Editing a minibinder against an actinomycete allene oxide cyclase

The starting design is a helical minibinder of 91 residues, modelled lying across strands and neighbouring loops of allene oxide cyclase from an Actinomycetes bacterium. All structures and effects on binding described here come from computer prediction, with no laboratory measurement behind them.

Target sequence: MRKTLLAVTAGLGLGLIGGSATLGSTELTKPGTIRLTTRGLAEQFVDRAGPGRGAGDMIVIRELLYNKAITRKAIGHAELVCTYTGEFSRQCNGTFSLPRGKIVVAGALVYRQFYVLAVVGGTGLYDNVRGSLTVTLLERSPRRDLVFFRLIV

Starting binder: SPKEILEEIQEDALEIAKETKNPKLALNYAKSMSIILFLLESGGKPPDNADEFIKNYDEYIDESNEYARKIFELMLESFDELEEKIKELFK

Co-folded model of the target and the binder:
């Protein structure tokens, strides 16, 4: 255990520390993946543009985050704010708050089953992160989504 | 390996089915996650509609890509196996 750690650090130098090639997990030296499920907490429509859903209207979304299997207690939460750009489209910004840091996403959503947002940054463990977020509906009532992060750098 | 990943997804779906008592949720999870990971493995993008993609995969996957087609067949088999296992849980 401690003997193994000493051999690793002494042998290959610090240049390989970022090359922890064993993951799609917490190391940010190569692409990683995070698989989550969500449960909707609140969805608040803010009518700013007159009757119906149209450009300028806003929606505020709050969710609980779970590991890929939804059999455990929530491990975090997410908040997203979207401004409608038309009846069927909206521009969203959001933050996923996890135990080891935050992941910030942004992008347009149009009507489709699988949608993708850009990962534009993060905090803590996810400092300087980029990548993509894929989301799809699993269940309408209660609202549950599948959330898949593909992170780089 | 793709087969190992599909087995892991199946295990997670079975756990979801047991804990939530919701077989539809478990099947939707397995289908959605498998499609996402399959497309990442084959270099594709997520489809607009999962059921249409499964039904018409020839339109999305190059006929010459034997690797992708083999993985797709494993994915379909995994869905069939999972449906049977879930039915047994709820008997």
């Amino acid at each position: 255990m401690r003997k193994t750690l000493l051999a690793v650090t002494a042998g290959l130098g610090l240049g390989l520390i970022g090359g922890s090639a064993t993951l799609g997990s917490t190391e940010l030296t190569k692409p990683g993946t995070i698989r989550l499920t969500t449960r909707g907490l609140a969805e608040q429509f803010v009518d700013r543009a007159g009757p119906g859903r149209g450009a300028g209207d806003m929606i505020v979304i709050r969710e609980l985050l779970y590991n890929k299997a939804i059999t455990r207690k929530a491990i975090g939460h997410a908040e997203l704010v979207c401004t409608y750009t038309g009846e069927f489209s909206r521009q969203c910004n959001g933050t996923f708050s996890l135990p080891r840091g935050k992941i910030v996403v942004a992008g347009a959503l149009v009507y489709r089953q699988f949608y993708v947002l850009a990962v534009v940054g993060g905090t803590g463990l996810y400092d300087n992160v980029r990548g993509s977020l894929t989301v799809t509906l699993l269940e309408r009532s209660p609202r549950r989504d599948l959330v898949f992060f593909r992170l780089i750098v | 390996s793709p087969k190992e990943i599909l087995e892991e997804i199946q295990e997670d779906a079975l756990e979801i089915a047991k804990e939530t008592k919701n077989p539809k949720l478990a099947l939707n999870y397995a289908k959605s996650m498998s499609i996402i990971l399959f497309l990442l493995e084959s270099g594709g993008k997520p489809p607009d509609n999962a059921d249409e993609f499964i039904k018409n995969y020839d339109e999305y996957i190059d006929e010459s890509n034997e690797y992708a087609r083999k993985i797709f067949e494993l994915m379909l088999e995994s869905f069939d196996e999972l449906e049977e296992k879930i039915k047994e849980l709820f008997k």

The binder's first helix runs beside the target loop from Lys68 to Thr71, with Glu8 and Asp12 forming salt bridges to Lys68 and Glu8 also reaching the target's Arg35. The second helix lays Leu25, Tyr29, Met33, Ile36, Leu37 and Leu40 along a largely nonpolar surface that includes the target's Leu138, Leu146, Phe148 and Phe114. The binder loop that follows meets the target from Arg112 to Phe114. Edits always refer to the binder, and each mutant is compared with the parent sequence, the best design so far.

Mutant 1. The I16V+I36Y variant's predicted affinity for the target falls sharply. In the parent, Ile16 rests against the target's Ala69 and Ile70, while Ile36 sits among its Phe114, Thr134 and Phe148. The mutant cannot be placed reliably, so its contacts are unknown. Valine shortens one hydrophobic contact and tyrosine may crowd the other, but I cannot say which matters more.

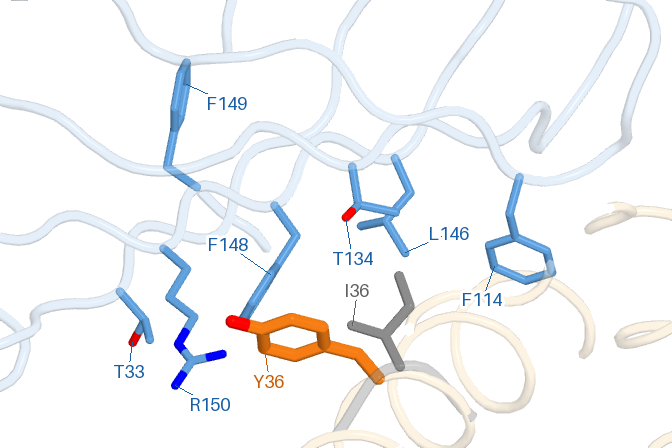
I36Y near the target's Phe114, Thr134 and Phe148, with the mutant laid onto the parent's pose; the old side chain is gray, the new one orange and target residues blue. The close-ups each come from a single predicted structure, whose polar contacts are dashed; a bond that most other predictions lack is treated as absent in the text.

Mutant 2. The way I see it, L40Q+P46L is a predicted gain for binding. Leu40, on the second helix, lay against the target's Phe148 and Arg150; glutamine instead hydrogen-bonds to its Thr134. In the binder's loop, Leu46 keeps proline's contact with the target's Phe114. An amide may suit the partly polar surroundings of position 40, and leucine offers the aromatic ring a longer nonpolar partner. Either could be responsible, and both enter the parent sequence.

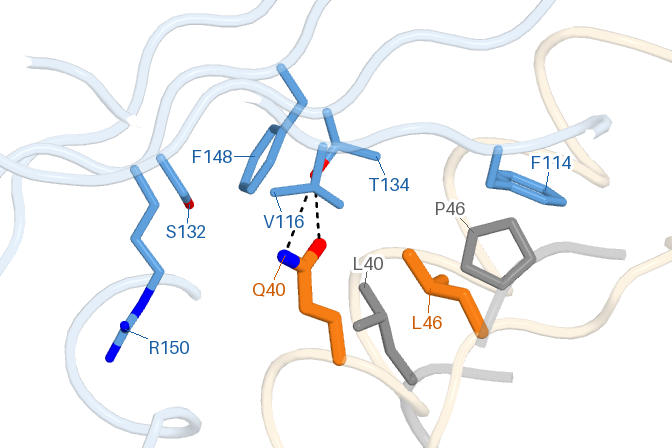
P46L and L40Q with the target's Phe114, Val116, Thr134, Phe148 and Arg150.

Mutant 3. After I5A+F53Y, the binder is predicted to bind more loosely. Neither position, in the first and third helices, touches the target consistently before or after. The binder's Leu37 does lose the target's Phe148, so I suspect a change in how the helices support each other, though the contacts offer no direct explanation.

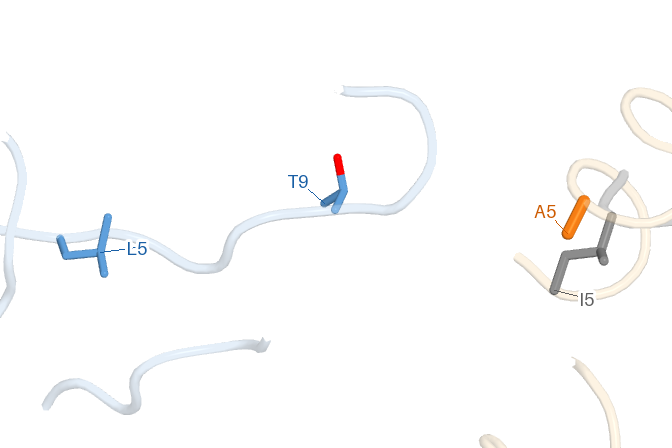
I5A with the target's Leu5 and Thr9.

Mutant 4. The D12N+L37Y variant's computed affinity drops steeply. Asn12 lacks the charge that paired aspartate with the target's Lys68, and Tyr37 does not keep leucine's contact with the target's Phe148. Neither new residue finds a steady partner, and the binder shifts position. Anchors on two helices go together, so their shares cannot be separated.

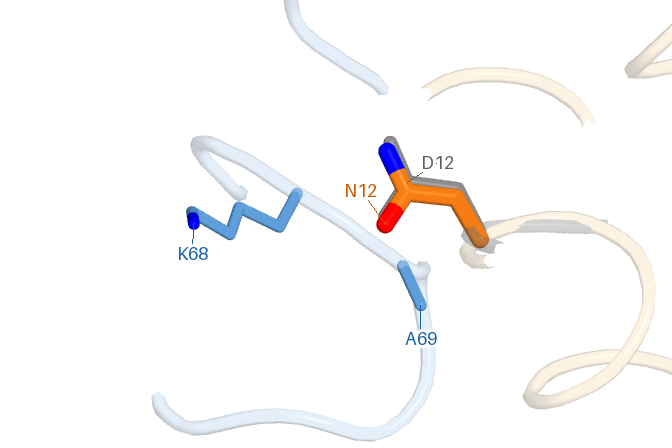
D12N near the target's Lys68 and Ala69, with the parent binder laid onto the mutant's pose.

Mutant 5. I read E8A+L37N as a loss for predicted binding. Alanine gives up the salt bridges that Glu8 makes in the parent model to the target's Arg35 and Arg2. Polar Asn37 leaves the target's Phe148 and touches Leu14, near the target's amino terminus. The binder's Tyr29 picks up Arg35, while its Ile16 loses Ile70. The new contacts seem a poor exchange for charge pairing and a leucine against an aromatic ring.

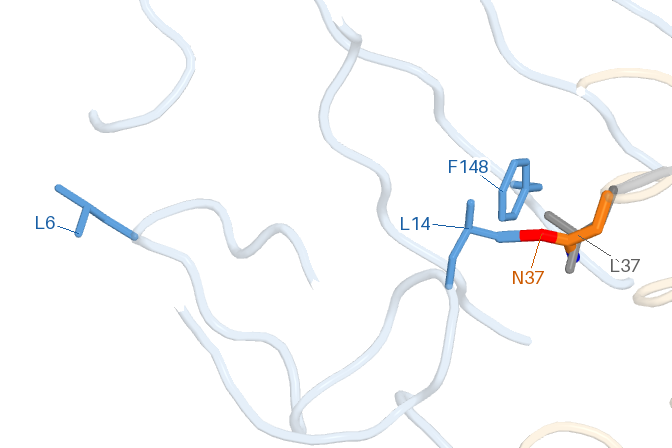
L37N with the target's Leu6, Leu14 and Phe148.

Mutant 6. With E41L+D48S, the binder is expected to hold the target less tightly. Glu41, on the second helix, forms a salt bridge with the target's Arg150 in the parent, and leucine makes no lasting contact in its place. Loop residue Asp48 only grazed the target's Arg112 and Gln113, whereas Ser48 makes a backbone-to-backbone hydrogen bond with Gln113. My inference is that this does not repay the removal of acids near target arginines.

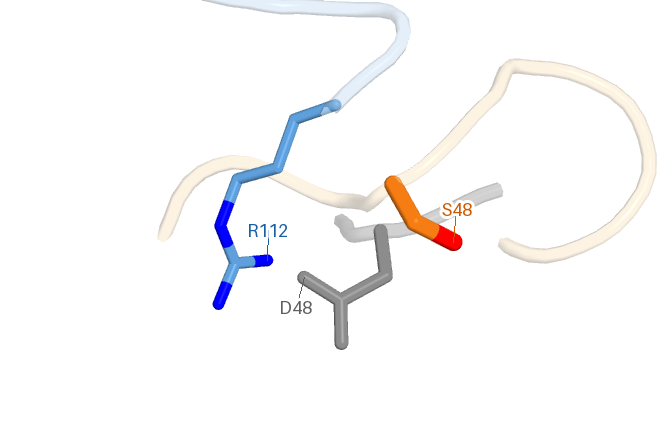
D48S with the target's Arg112.

Mutant 7. The P2Y+M33K variant's modelled affinity is much reduced. Position 2 has no steady target contact with either residue. Met33, in the middle of the second helix, touched the target's Arg35 and Leu146; lysine lies against Leu146 and Phe148, putting a charge on a greasy surface near that arginine. The binder's Glu8 loses its bridge to Arg35 and its Tyr29 loses Thr37. Fresh contacts with the target's Thr136 and Tyr115 apparently do not compensate.

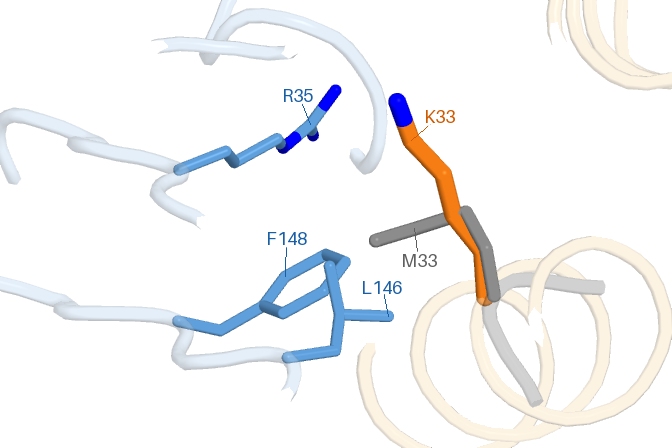
M33K with the target's Arg35, Leu146 and Phe148.

Mutant 8. To my eye, E19R+S32G is a gain for predicted binding. Glu19, on the first helix, only brushed the target's Ile70 and Thr71, while the longer arginine settles against Thr71. Position 32 skims the target's Phe114, Thr136 and Leu146 as either serine or glycine. The binder's Leu46 gains the target's Tyr115, although its Ala50 loses a backbone hydrogen bond to Gln113. Arginine's reach may help, or glycine may let the second helix seat more comfortably. Both edits are carried into the parent sequence.

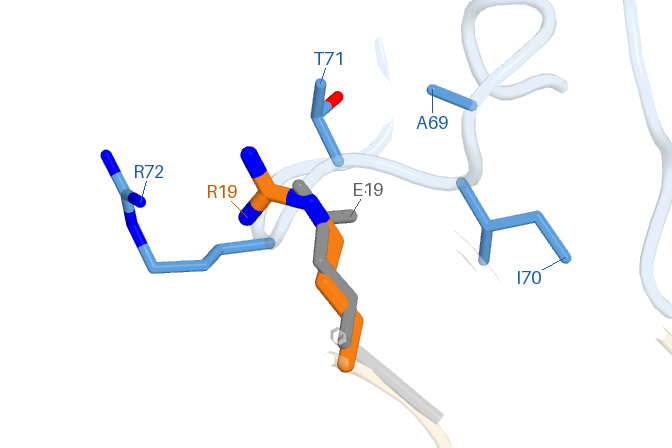
E19R with the target's Ala69, Ile70, Thr71 and Arg72.

Mutant 9. After I35S+L37W, binding is predicted to loosen. On the second helix, serine keeps little of Ile35's contact with the target's Phe114, and tryptophan fails to hold Phe148. Some contacts appear, including a hydrogen bond from the binder's Tyr29 to the backbone of Lys68, but its Glu8, Arg19 and Asn22 lose the target's Lys68, Thr71 and Glu139, respectively. Tyrosine, asparagine and tryptophan at position 37 have each missed Phe148, suggesting that leucine's size and nonpolar shape both matter.

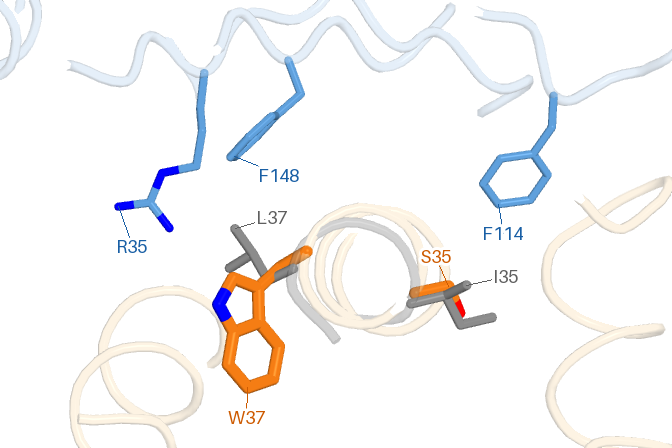
L37W and I35S with the target's Arg35, Phe114 and Phe148.

Mutant 10. The N22D+L25M variant's predicted affinity decreases. Asn22, between the first two helices, hydrogen-bonded to the target's Glu139; aspartate puts a like charge beside it. Met25 retains the target's Ile70 and Arg144 but loses leucine's contacts with Leu138 and Glu139. Repulsion and a less complete fit are both plausible causes.

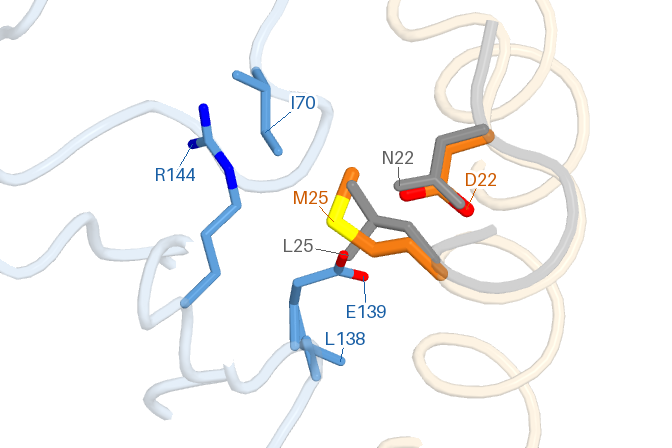
L25M and N22D with the target's Ile70, Leu138, Glu139 and Arg144.

Mutant 11. As I see it, E15F+N49D costs predicted binding. Position 15 on the first helix still touches the target's Ala69, and loop position 49 still touches its Gln113. The binder's Arg19 gains Arg72 and its Ala50 recovers the hydrogen bond to Gln113, while its Ile36 loses Leu146. These mixed changes do not really explain the result.

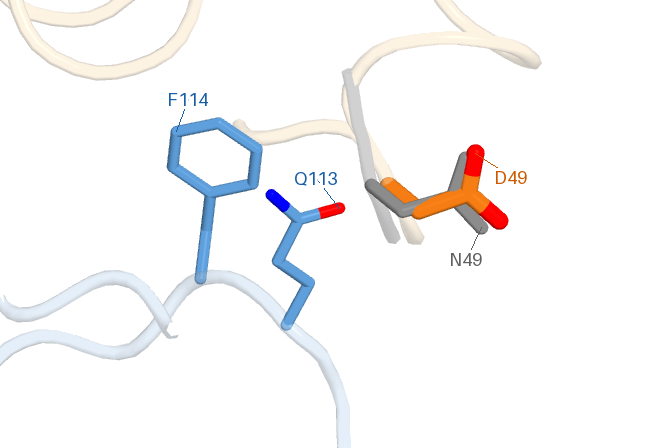
N49D with the target's Gln113 and Phe114.

Mutant 12. After G32W+Q40D, the binder is expected to bind far more loosely. Tryptophan presses against the target's Gln113 and Thr136 where glycine made only glancing contact. Asp40 keeps the contact with the target's Phe148 that Gln40 makes in this parent, and adds a salt bridge to Arg150. However, the binder's Arg19 loses Thr71, Met33 loses Phe148 and Ile35 loses Phe114. I suspect the bulky ring props the helix away, though a charge beside Phe148 could also hurt.

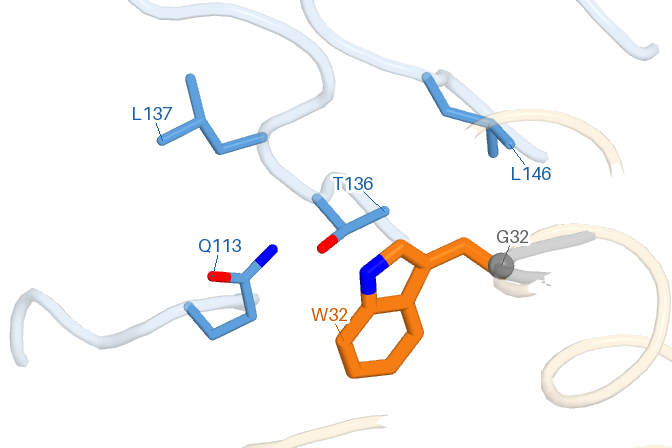
G32W near the target's Gln113, Thr136 and Leu146, with the parent binder laid onto the mutant's pose.

Mutant 13. The R19Q+M33K variant's computed affinity goes down. Gln19 hydrogen-bonds to the target's Thr71, which arginine leaned against. Lys33 keeps the target's Leu146 and Phe148 but leaves Arg35. The binder's Ala50 regains Gln113 and its Glu15 loses Ala69. As in mutant 7, the Glu8 bridge to Arg35 and the Tyr29 contact with Thr37 disappear. That recurrence with a different accompanying edit makes the lysine my main suspect.

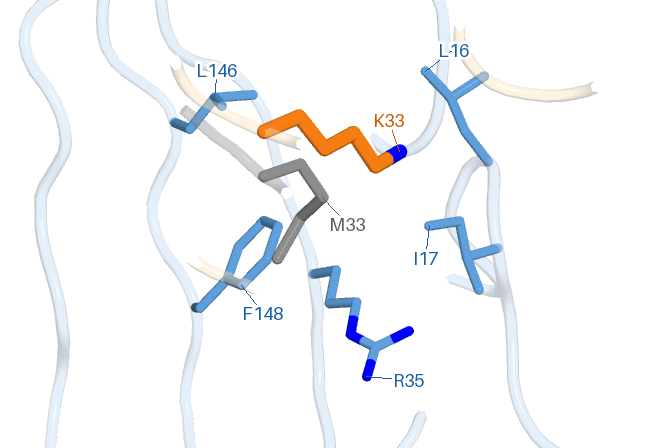
M33K with the target's Leu16, Ile17, Arg35, Leu146 and Phe148.

Mutant 14. The way I see it, N28S+A50G is a heavy loss for predicted binding. On the second helix, Ser28 preserves asparagine's contact with the target's Leu138, including the hydrogen bond to its backbone. Position 50 stays in only light contact with the target's Phe114, and the binder's Ile36 loses Leu146. So little change cannot account for so large an effect; glycine may loosen the third helix, but that is a guess.

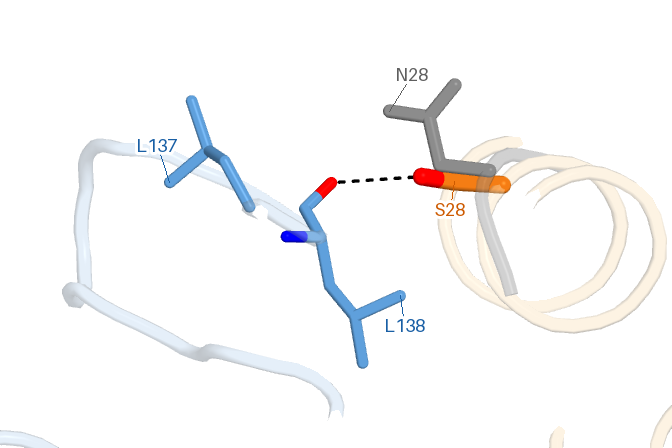
N28S with the target's Leu137 and Leu138.

Mutant 15. After M33D+P47M, much weaker binding is expected. Asp33 forms a salt bridge with the target's Arg35 but drops methionine's contact with Phe148, and the binder's Glu8 loses its own bridge to that arginine. In the loop, Met47 only grazes the target's Phe114, where proline sat firmly. The binder's Ile36 and Leu37 also lose Phe114 and Phe148, respectively. With the lysine mutants, this suggests that position 33 is a poor place for either charge, although losing the rigid proline may contribute here.

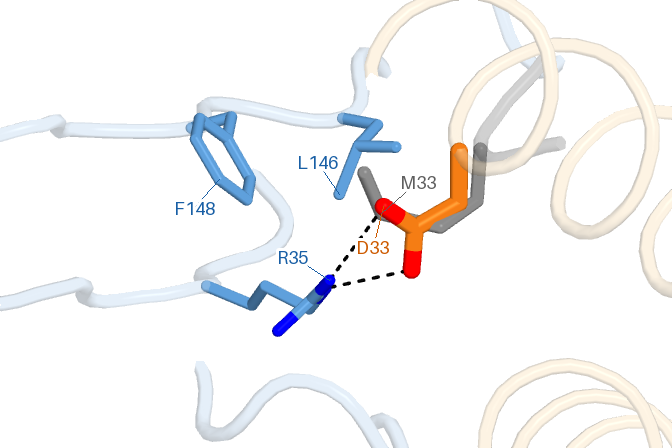
M33D with the target's Arg35, Leu146 and Phe148.

The best design overall is mutant 8, which carries E19R+S32G+L40Q+P46L. It is predicted to bind far better than the starting design, and its interface is modelled with confidence.

Final binder: SPKEILEEIQEDALEIAKRTKNPKLALNYAKGMSIILFLQESGGKLPDNADEFIKNYDEYIDESNEYARKIFELMLESFDELEEKIKELFK

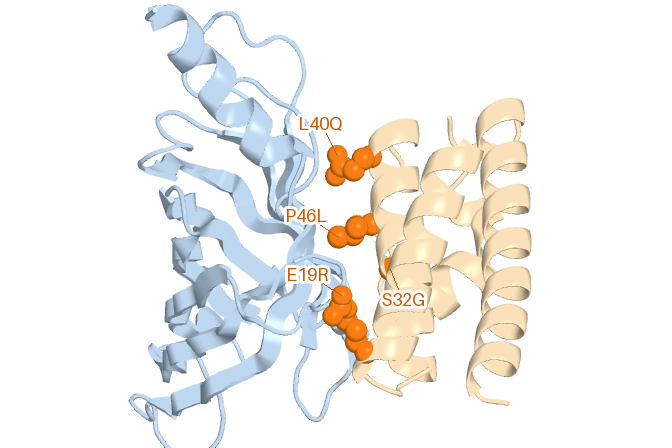
The final complex, with the target pale blue, the binder pale orange and side chains that differ from the start as orange spheres.

For this target, the predictions favor a hydrophobic second helix. The binder's Leu25 and Tyr29 cover the region around the target's Leu138, while Met33, Ile35, Ile36 and Leu37 spread over its Leu146, Phe148 and Phe114. The binder's Leu46 and Pro47 add further cover for Phe114. Position 32 appears best kept small, and neutral glutamine serves at 40, where the final model shows it against Phe148 without the earlier hydrogen bond to Thr134.

Around that core, the models favor binder acids at 8 and 12 for the target's Arg35 and Lys68, isoleucine at 16 against Ala69 and Ile70, and arginine at 19 along Thr71. They also favor asparagines at 22 and 28, hydrogen-bonding to the target's Glu139 and the backbone of Leu138. They argue against charge at 33, an acid at 22, large aromatics at 32, 36 or 37, and trading hydrophobic contact for a new salt bridge. Since every edit came paired with another, these preferences for individual positions remain inferences.